A tryptophan on a loop of a cystatin-like protein from the nasuta subgroup was the landmark of this binding site. Its broad ring lay against several side chains of a 94-residue helical minibinder, which also reached a second loop and a greasy helix near the target's N-terminus.

Target sequence: MVAIKLLFLTIFTLVNLSNGKPRLLKGHEHYAAKTRFLHALRYVAAVGGPKYKVSSIGAVSNEIRFGSLDIYDVDLFIGTPKPVQQCQVKIWSRPWKPGSGINIKISCDGTLEFETDY

Starting binder: NEEERAKILRKKIKIEFEEIEKLMEKLDDKDPYVKMVKDMFEWAYSQNKKTEDDDADSLAILLSMLILARKLLEARATGDEELAKIIKKILEAA

Backbone model:
């Protein structure tokens, strides 16, 4: 019973704890994050999601939650005649989960466009 | 003081790393729970290195996750399968 109470307190802390401090990725970390992002877009297309092309990759931030959350500010497009969209892509990595442990959420112009587990 | 809190958390994180290593030495490397904890350990080790002392909240999250990982291995080592399954589900659901 004591071990169960400690377990519940630990879970309650994780569920209710504020996120860690967001940090802007620069230099080699930004380059590495860009590579992971491009791989994620290929996976999204491969699993039947939208076949986005990249117009630009802007800021990338990382924060610790229950796992690692990378947030990408990007401009994406599918092709003529559809316009470039301003998107936020969230890649949430939990390596201990089965499979790759990656969740991908693509939101463009304020609308969730696609979500998948990797 | 944020930096003093961070230093305390890093000491506790180091203790958890050491305890997890001791537990993994006693358990089968092919055990799926040991593999899960190894993945968590490697992740937390990397994040601890990247986390700065002005971000004690991130260190607190890392410590909490390492405590769950240690408790999972302890449940495995004592044969408490029900508790091990509960902790595993928590780690996968979050």
């Amino acid at each position: 019973m004591v071990a169960i109470k400690l377990l519940f307190l630990t879970i309650f802390t994780l569920v209710n704890l504020s996120n860690g401090k967001p940090r802007l990725l620069k230099g080699h970390e930004h380059y590495a994050a860009k590579t992971r992002f491009l791989h994620a877009l290929r996976y999204v297309a491969a699993v039947g999601g939208p076949k986005y092309k990249v117009s630009s990759i802007g800021a990338v931030s990382n924060e610790i939650r229950f796992g690692s959350l990378d947030i990408y500010d990007v401009d994406l497009f599918i092709g003529t005649p559809k316009p470039v969209q301003q998107c936020q892509v969230k890649i949430w990595s939990r390596p201990w989960k089965p499979g790759s442990g990656i969740n991908i959420k693509i939101s463009c112009d304020g609308t969730l466009e696609f979500e998948t587990d990797y | 003081n944020e930096e003093e809190r961070a230093k305390i958390l890093r000491k506790k994180i180091k203790i958890e790393f050491e305890e997890i290593e001791k537990l993994m030495e006693k358990l089968d490397d092919k055990d799926p729970y040991v593999k899960m904890v190894k993945d968590m350990f490697e992740w937390a080790y990397s994040q601890n290195k990247k986390t700065e002392d002005d971000d004690a909240d991130s260190l607190a999250i890392l410590l909490s996750m390492l405590i769950l990982a240690r408790k999972l291995l302890e449940a495995r080592a004592t044969g408490d399968e029900e508790l091990a399954k509960i902790i595993k589900k928590i780690l996968e659901a979050a």

Every structure and every effect on binding described here was computed, not measured in an experiment.

At the start, binder residues M36, D39, M40, W43 and M65 surrounded target W96. Binder helices 2 and 3 covered target I64, while helix 4 reached target F66. In a binder loop, D54 formed a salt bridge with target K21 and D55 hydrogen-bonded to its backbone.

The first variant paired A60V with L83F, and predicted binding stayed about level. On binder helix 3, position 60 traded a glancing contact with target L17 for one with V15. On helix 4, L83 had only grazed target L7, whereas the larger phenylalanine lay against K5 and L9. The added contact brought no clear benefit, so the starting design remained the running best.

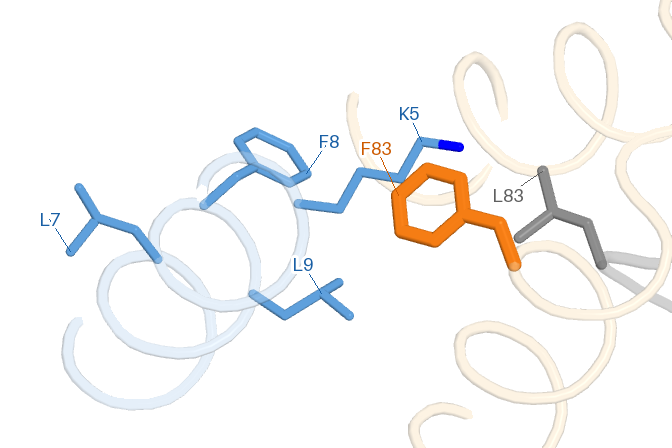
L83F beside target K5, L7, F8 and L9, with the old side chain gray, the new one orange and target residues blue. Each close-up shows one of several predicted models, with close polar atoms joined by dashes; the text follows the consensus of the predictions, so the two can differ.

W43Q and E92D on the binder sent predicted binding far below the running best. On helix 2, W43 had touched target I64, G67, P95 and W96 and hydrogen-bonded to S68, while E92 on helix 4 made a backbone hydrogen bond to target K97. The variant could not be placed reliably. Losing the large ring is a plausible cause, though the edits were not separated.

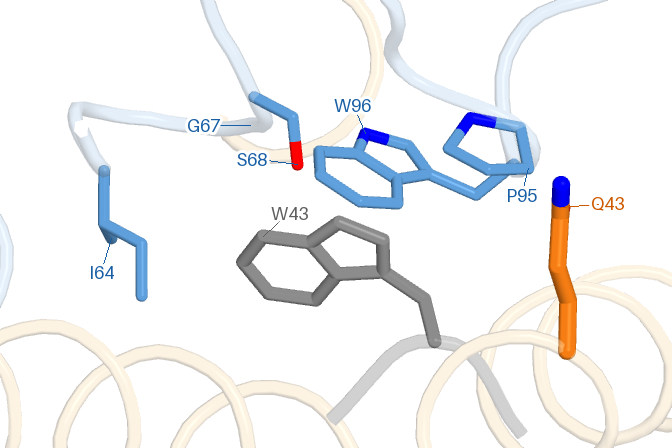
W43Q laid onto the earlier pose, near target I64, S68, P95 and W96.

With L68I and L91Y, the complex was predicted to form much less readily. Binder L68 had rested on target T10, and L91 on F66, with a backbone hydrogen bond to W96. No dependable arrangement emerged, but altered branching or a bulky phenol may have spoiled the fit.

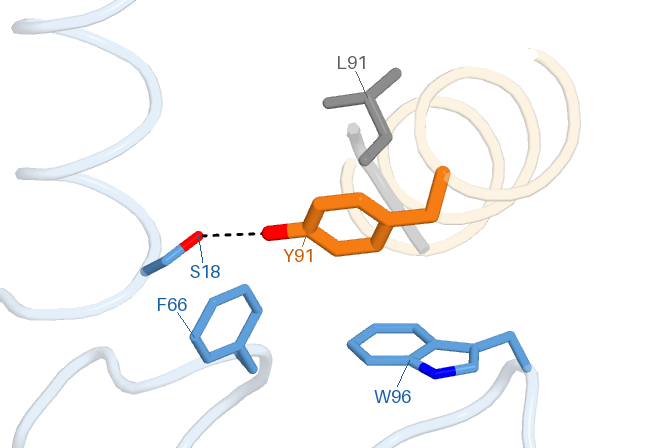
L91Y with target S18, F66 and W96.

The modelled grip of the W43S, Q47D and L62M variant was far looser than before, and its placement was uncertain. Serine removed the ring at 43, while aspartate put a charge where binder Q47 had touched target I64 and hydrogen-bonded to S68. Binder L62 had only brushed I64, making the other edits likelier suspects.

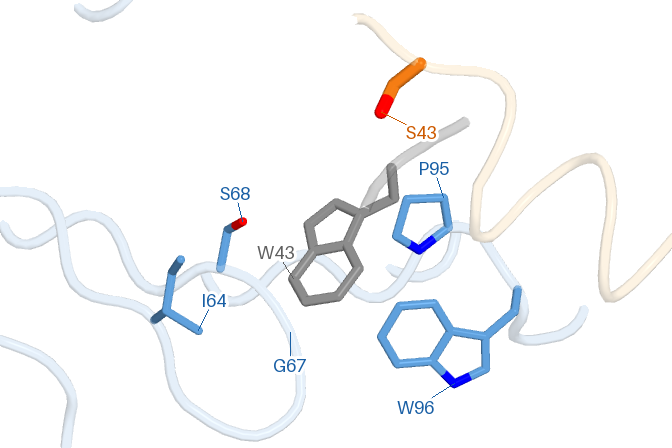
W43S overlaid on the earlier pose, with target I64, G67, P95 and W96.

Q47D and I67S in the binder were expected to lower affinity sharply. Binder I67 had lightly touched target T10, and the new contacts could not be established. Q47D had now appeared in a large loss with W43 intact, suggesting that a short, charged side chain suits target I64 poorly, although I67S could also have been responsible.

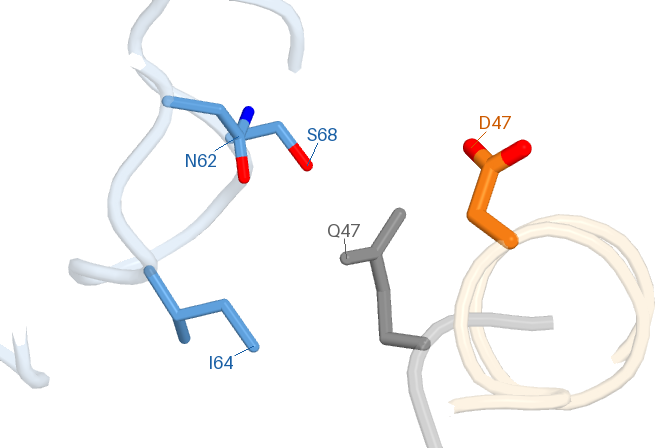
Q47D on the earlier pose, beside target N62, I64 and S68.

For W43Y, L62M and L91D, predicted binding pointed steeply downward, with no trustworthy structure of the complex. Tyrosine preserved an aromatic ring at 43, but aspartate replaced the leucine that had met target F66. Burying a charge there would probably be costly, though its share of the loss is unknown.

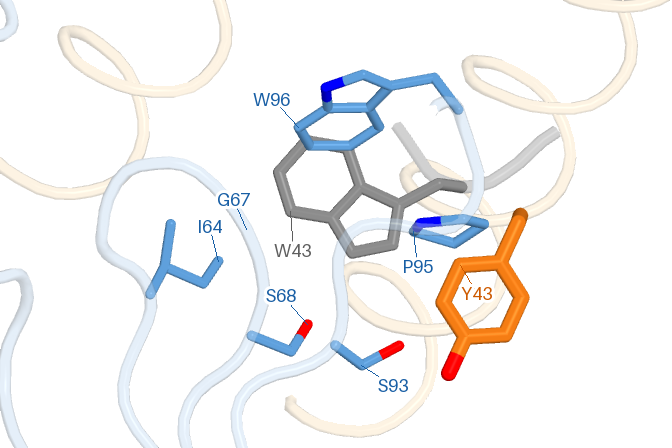
W43Y superimposed on the earlier pose, near target S68, S93, P95 and W96.

I61V, E92D and A94Q left predicted binding flat against the running best. On binder helix 3, valine kept target I64 but gave up L17 and N19. D92 retained the backbone bond to target K97, and the terminal Q94 added target F12 to its contacts with F66 and R94. That gain may have offset the losses, which included the hydrogen bonds from binder Q47 and L91.

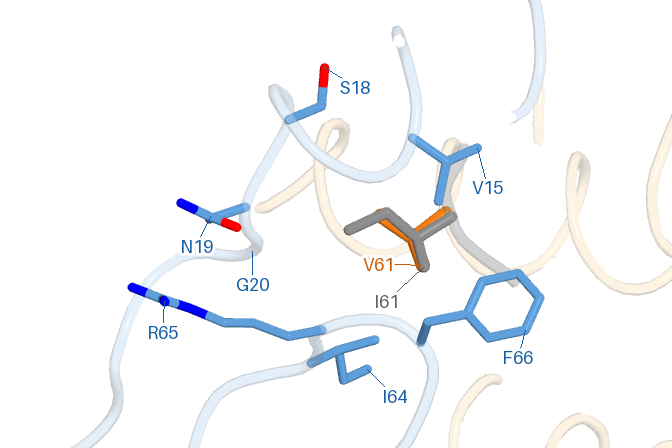
I61V among target S18, N19, I64 and F66.

When the binder took on I61A and E92S, the complex was expected to form far less readily. Alanine kept only target I64, S92 lost the backbone bond to target K97, and binder L91 came away from target F66. Valine at 61 had shed the same neighbors without an overall penalty, so the cause may lie in alanine's smaller surface or in the loosened end of helix 4.

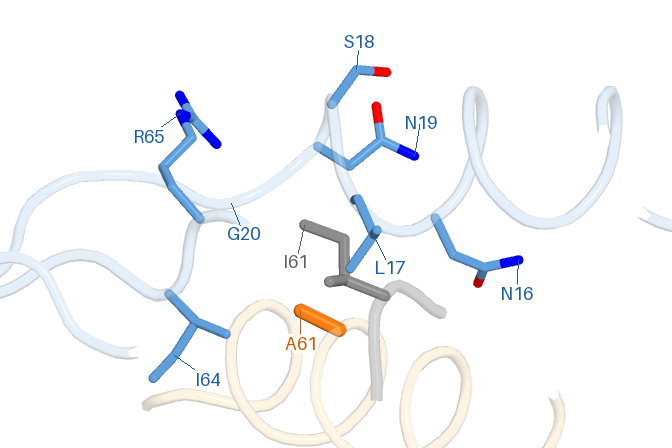
I61A with target L17, N19 and I64.

The Q47M, L83N and L91E variant had a much looser predicted hold and no reliable placement. Methionine gave up the amide that had bonded to target S68, asparagine made a marginal contact with target L7 polar, and glutamate brought a charge to the position facing target F66. Any of these could have contributed.

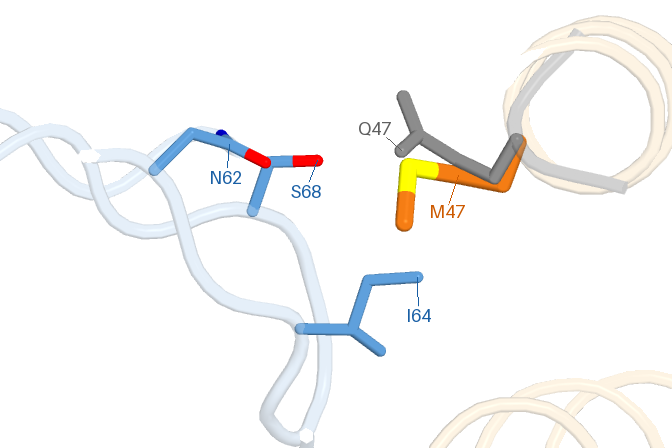
Q47M laid onto the earlier pose, next to target N62, I64 and S68.

K50E and S58L were expected to cut affinity heavily. Binder K50 had sat near target R23, so reversing its charge looked helpful on paper. The small binder S58, however, had been tucked against target I64, where leucine may not fit. The modelled complex was too uncertain to confirm that.

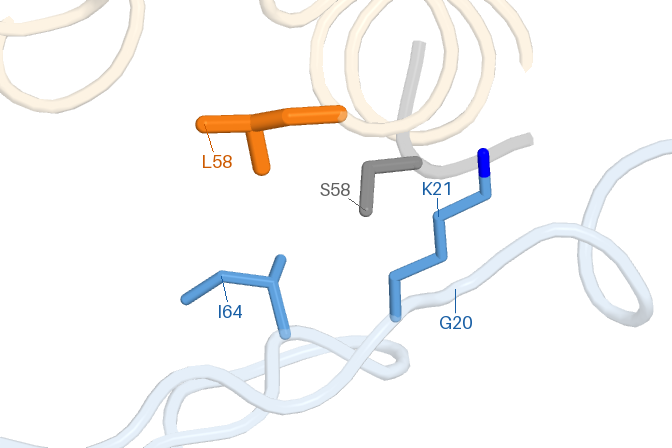
S58L beside target G20, K21 and I64.

With A60R and I86H, computed binding moved in no clear direction. Binder position 60 lost its faint contact with target L17. Position 86, previously without a steady partner, now leaned on target K5 and hydrogen-bonded to its backbone. Again, extra contact near the target's N-terminus did not displace the starting design.

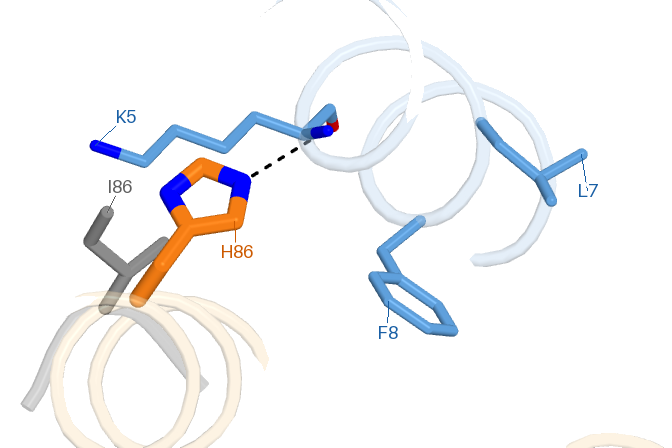
I86H near target K5, L7 and F8.

W43F and D57S on the binder raised predicted binding above the running best. Phenylalanine stayed against target G67, P95 and W96, gave up I64, and touched S68 without a hydrogen bond. Serine removed a charge that had skimmed target N19 and G20. Elsewhere, binder L68 gained target F66 and I90 gained F8, while Q47 lost its bond to S68. Better hydrophobic seating may explain the gain, but neither edit can take sole credit. Both were carried forward.

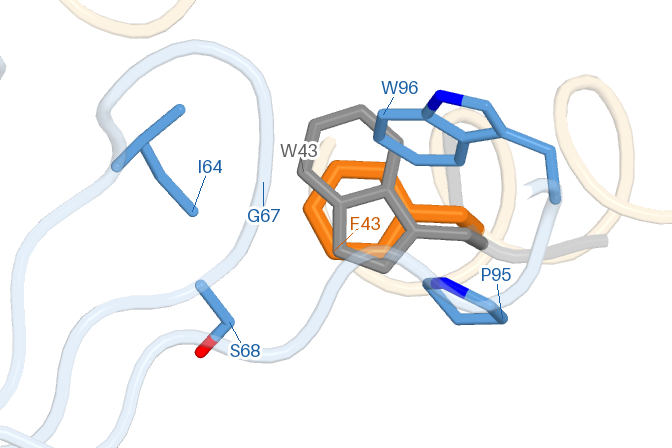
W43F with target I64, G67, S68, P95 and W96.

After D39Y, D55F and L68K, the complex was predicted to form much less readily, and its geometry was unclear. Binder D39 had flanked target W96, D55 had bonded to the backbone of K21, and L68 had touched F8 and F66. A lysine between those rings seems unfavorable, though either new aromatic residue might also have interfered.

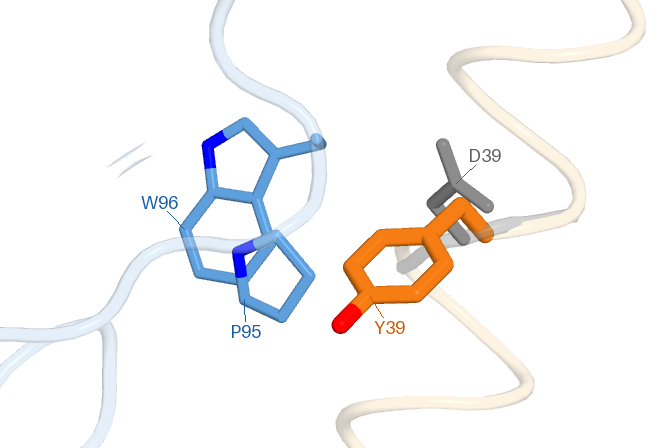
D39Y overlaid on the earlier pose, beside target P95 and W96.

The D39A, K50L and L91I variant's modelled grip was tighter than before. Alanine removed a charge beside target W96 and also touched P95. L50 made no steady contact, but it ended the like-charge pairing with target R23. Isoleucine stayed on target F66 and lay against W96, where leucine had made a backbone bond. Binder I67 and L68 also picked up target I11, although I86 and I90 lost K5 and F12. Less unfavorable charge and closer packing may both have helped, and this became the running best.

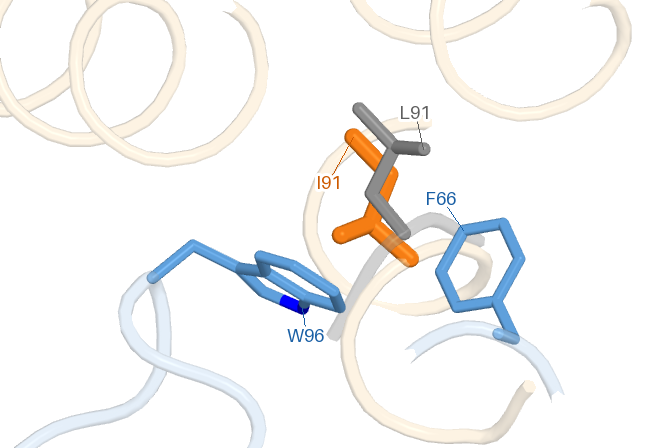
L91I with target F66 and W96.

F43N, I87V and I91M were expected to reduce affinity greatly. The variant had no convincing placement. Asparagine removed the ring lying on target P95 and W96, echoing the earlier polar replacements at 43, but trimming the side chain on target F8 or reshaping the one on F66 could have mattered too.

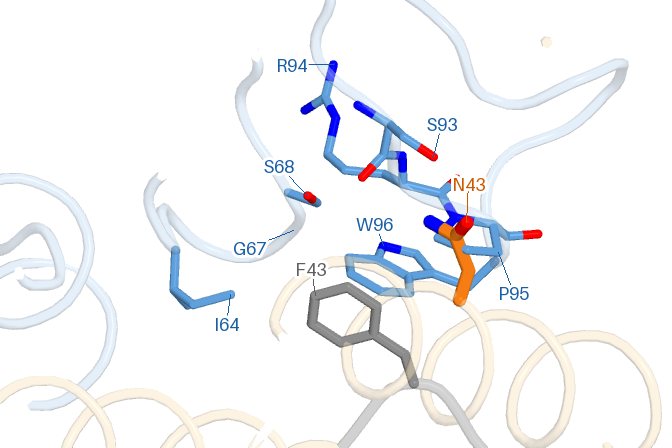
F43N on the earlier pose, near target G67, S68, P95 and W96.

For F43M with K71Y, predicted binding held roughly steady. Methionine kept the ring's target partners and added S93, while tyrosine extended the contact at 71 from target F8 to L7. A large nonpolar side chain may therefore suffice at 43, aromatic or not. Neither edit was kept.

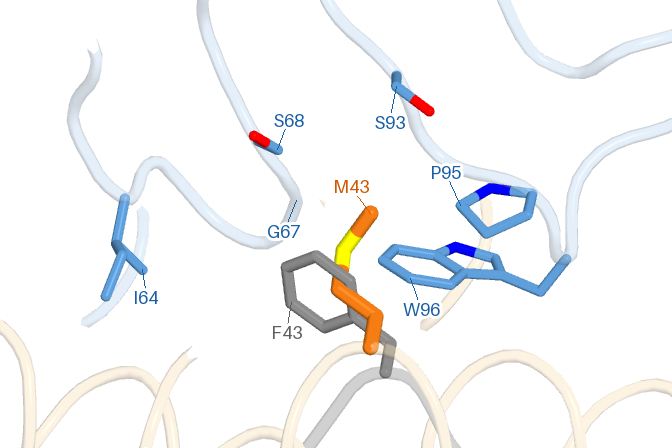
F43M among target G67, S68, S93, P95 and W96.

A39K and E92D left computed binding on a par with the running best. Lysine touched target P95 and W96 as alanine had, perhaps through its hydrocarbon stem, and D92 preserved the backbone bond to target K97. The running best was unchanged.

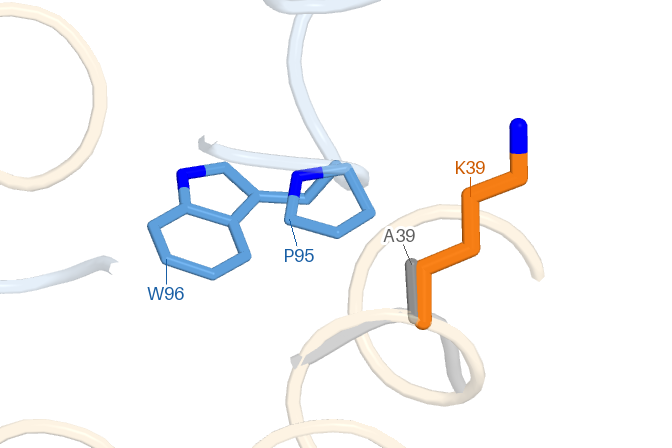
A39K beside target P95 and W96.

With K7R, K11R and E92D, the complex was expected to form about as readily, and the edits were not retained. Neither position on binder helix 1 had steady target contact before or after. The bond to target K97 survived again, as one might expect of a backbone interaction.

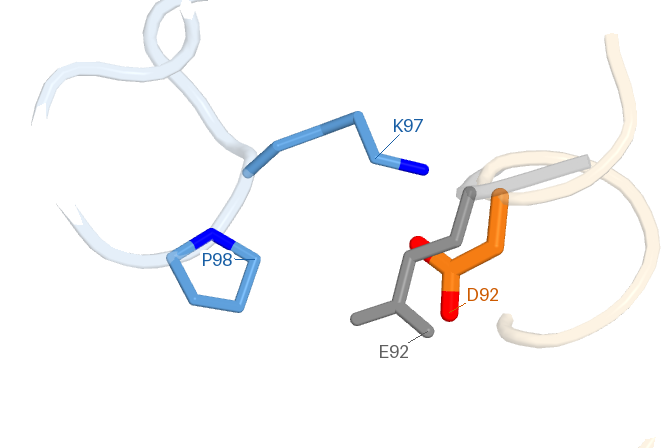
E92D with target K97 and P98.

The I61V and L68D variant's predicted grip was far looser, and its contacts could not be assigned. Binder I61 had met target S18, N19 and I64, while L68 had nestled among F8, I11 and F66. Since an earlier variant had tolerated I61V, a carboxylate in that greasy cluster is the likelier cause.

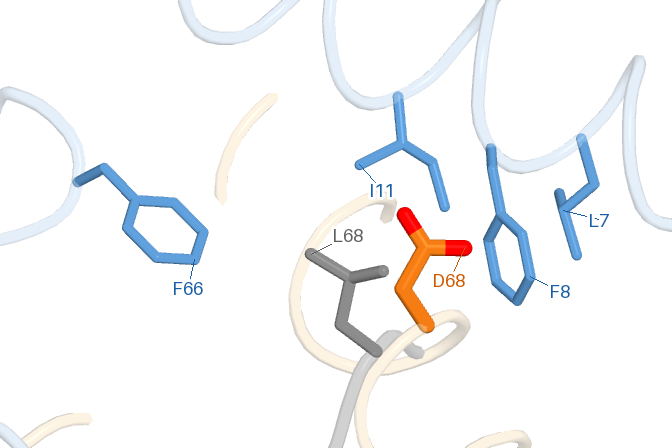
L68D laid onto the earlier pose, among target L7, F8, I11 and F66.

The best design overall carried D39A, W43F, K50L, D57S and L91I. It was predicted to bind far better than the start, with a confidently modelled interface.

Final binder: NEEERAKILRKKIKIEFEEIEKLMEKLDDKDPYVKMVKAMFEFAYSQNKLTEDDDASSLAILLSMLILARKLLEARATGDEELAKIIKKIIEAA

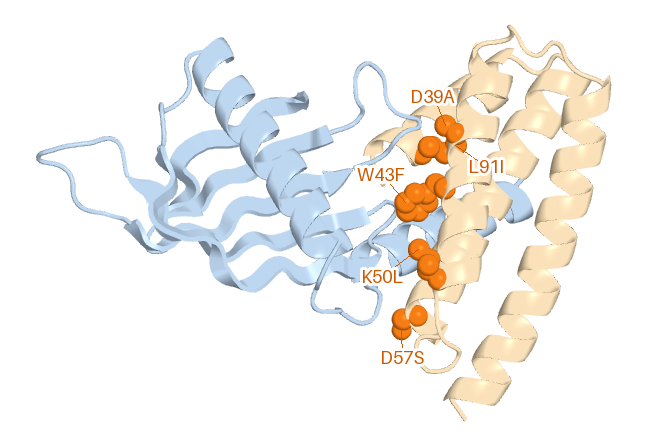
The final complex, with the target pale blue, the binder pale orange and side chains that differ from the start as orange spheres.

The predictions favored a largely nonpolar binder face around target W96 and F66, built from M36, A39, M40, F43, M65 and I91. Position 43 did best with a large hydrophobic side chain such as phenylalanine or methionine, and 91 with isoleucine or leucine, while 39 also accepted lysine. Binder L68 linked target F66 to F8 and I11, with I67, I87 and I90 helping to cover that helix. Binder Q47, a small S58 and a branched hydrophobic residue at 61 covered target I64.

At the edges, the favored design kept binder D54 and D55 on target K21, retained backbone bonds from 92 and 94 to target K97 and R94, and had no positive charge at 50 near target R23. The changes to avoid, all tested alongside other edits, were smaller polar residues at 43, charges at 68 or 91, tyrosine at 91, aspartate at 47, bulk at 58 and alanine at 61.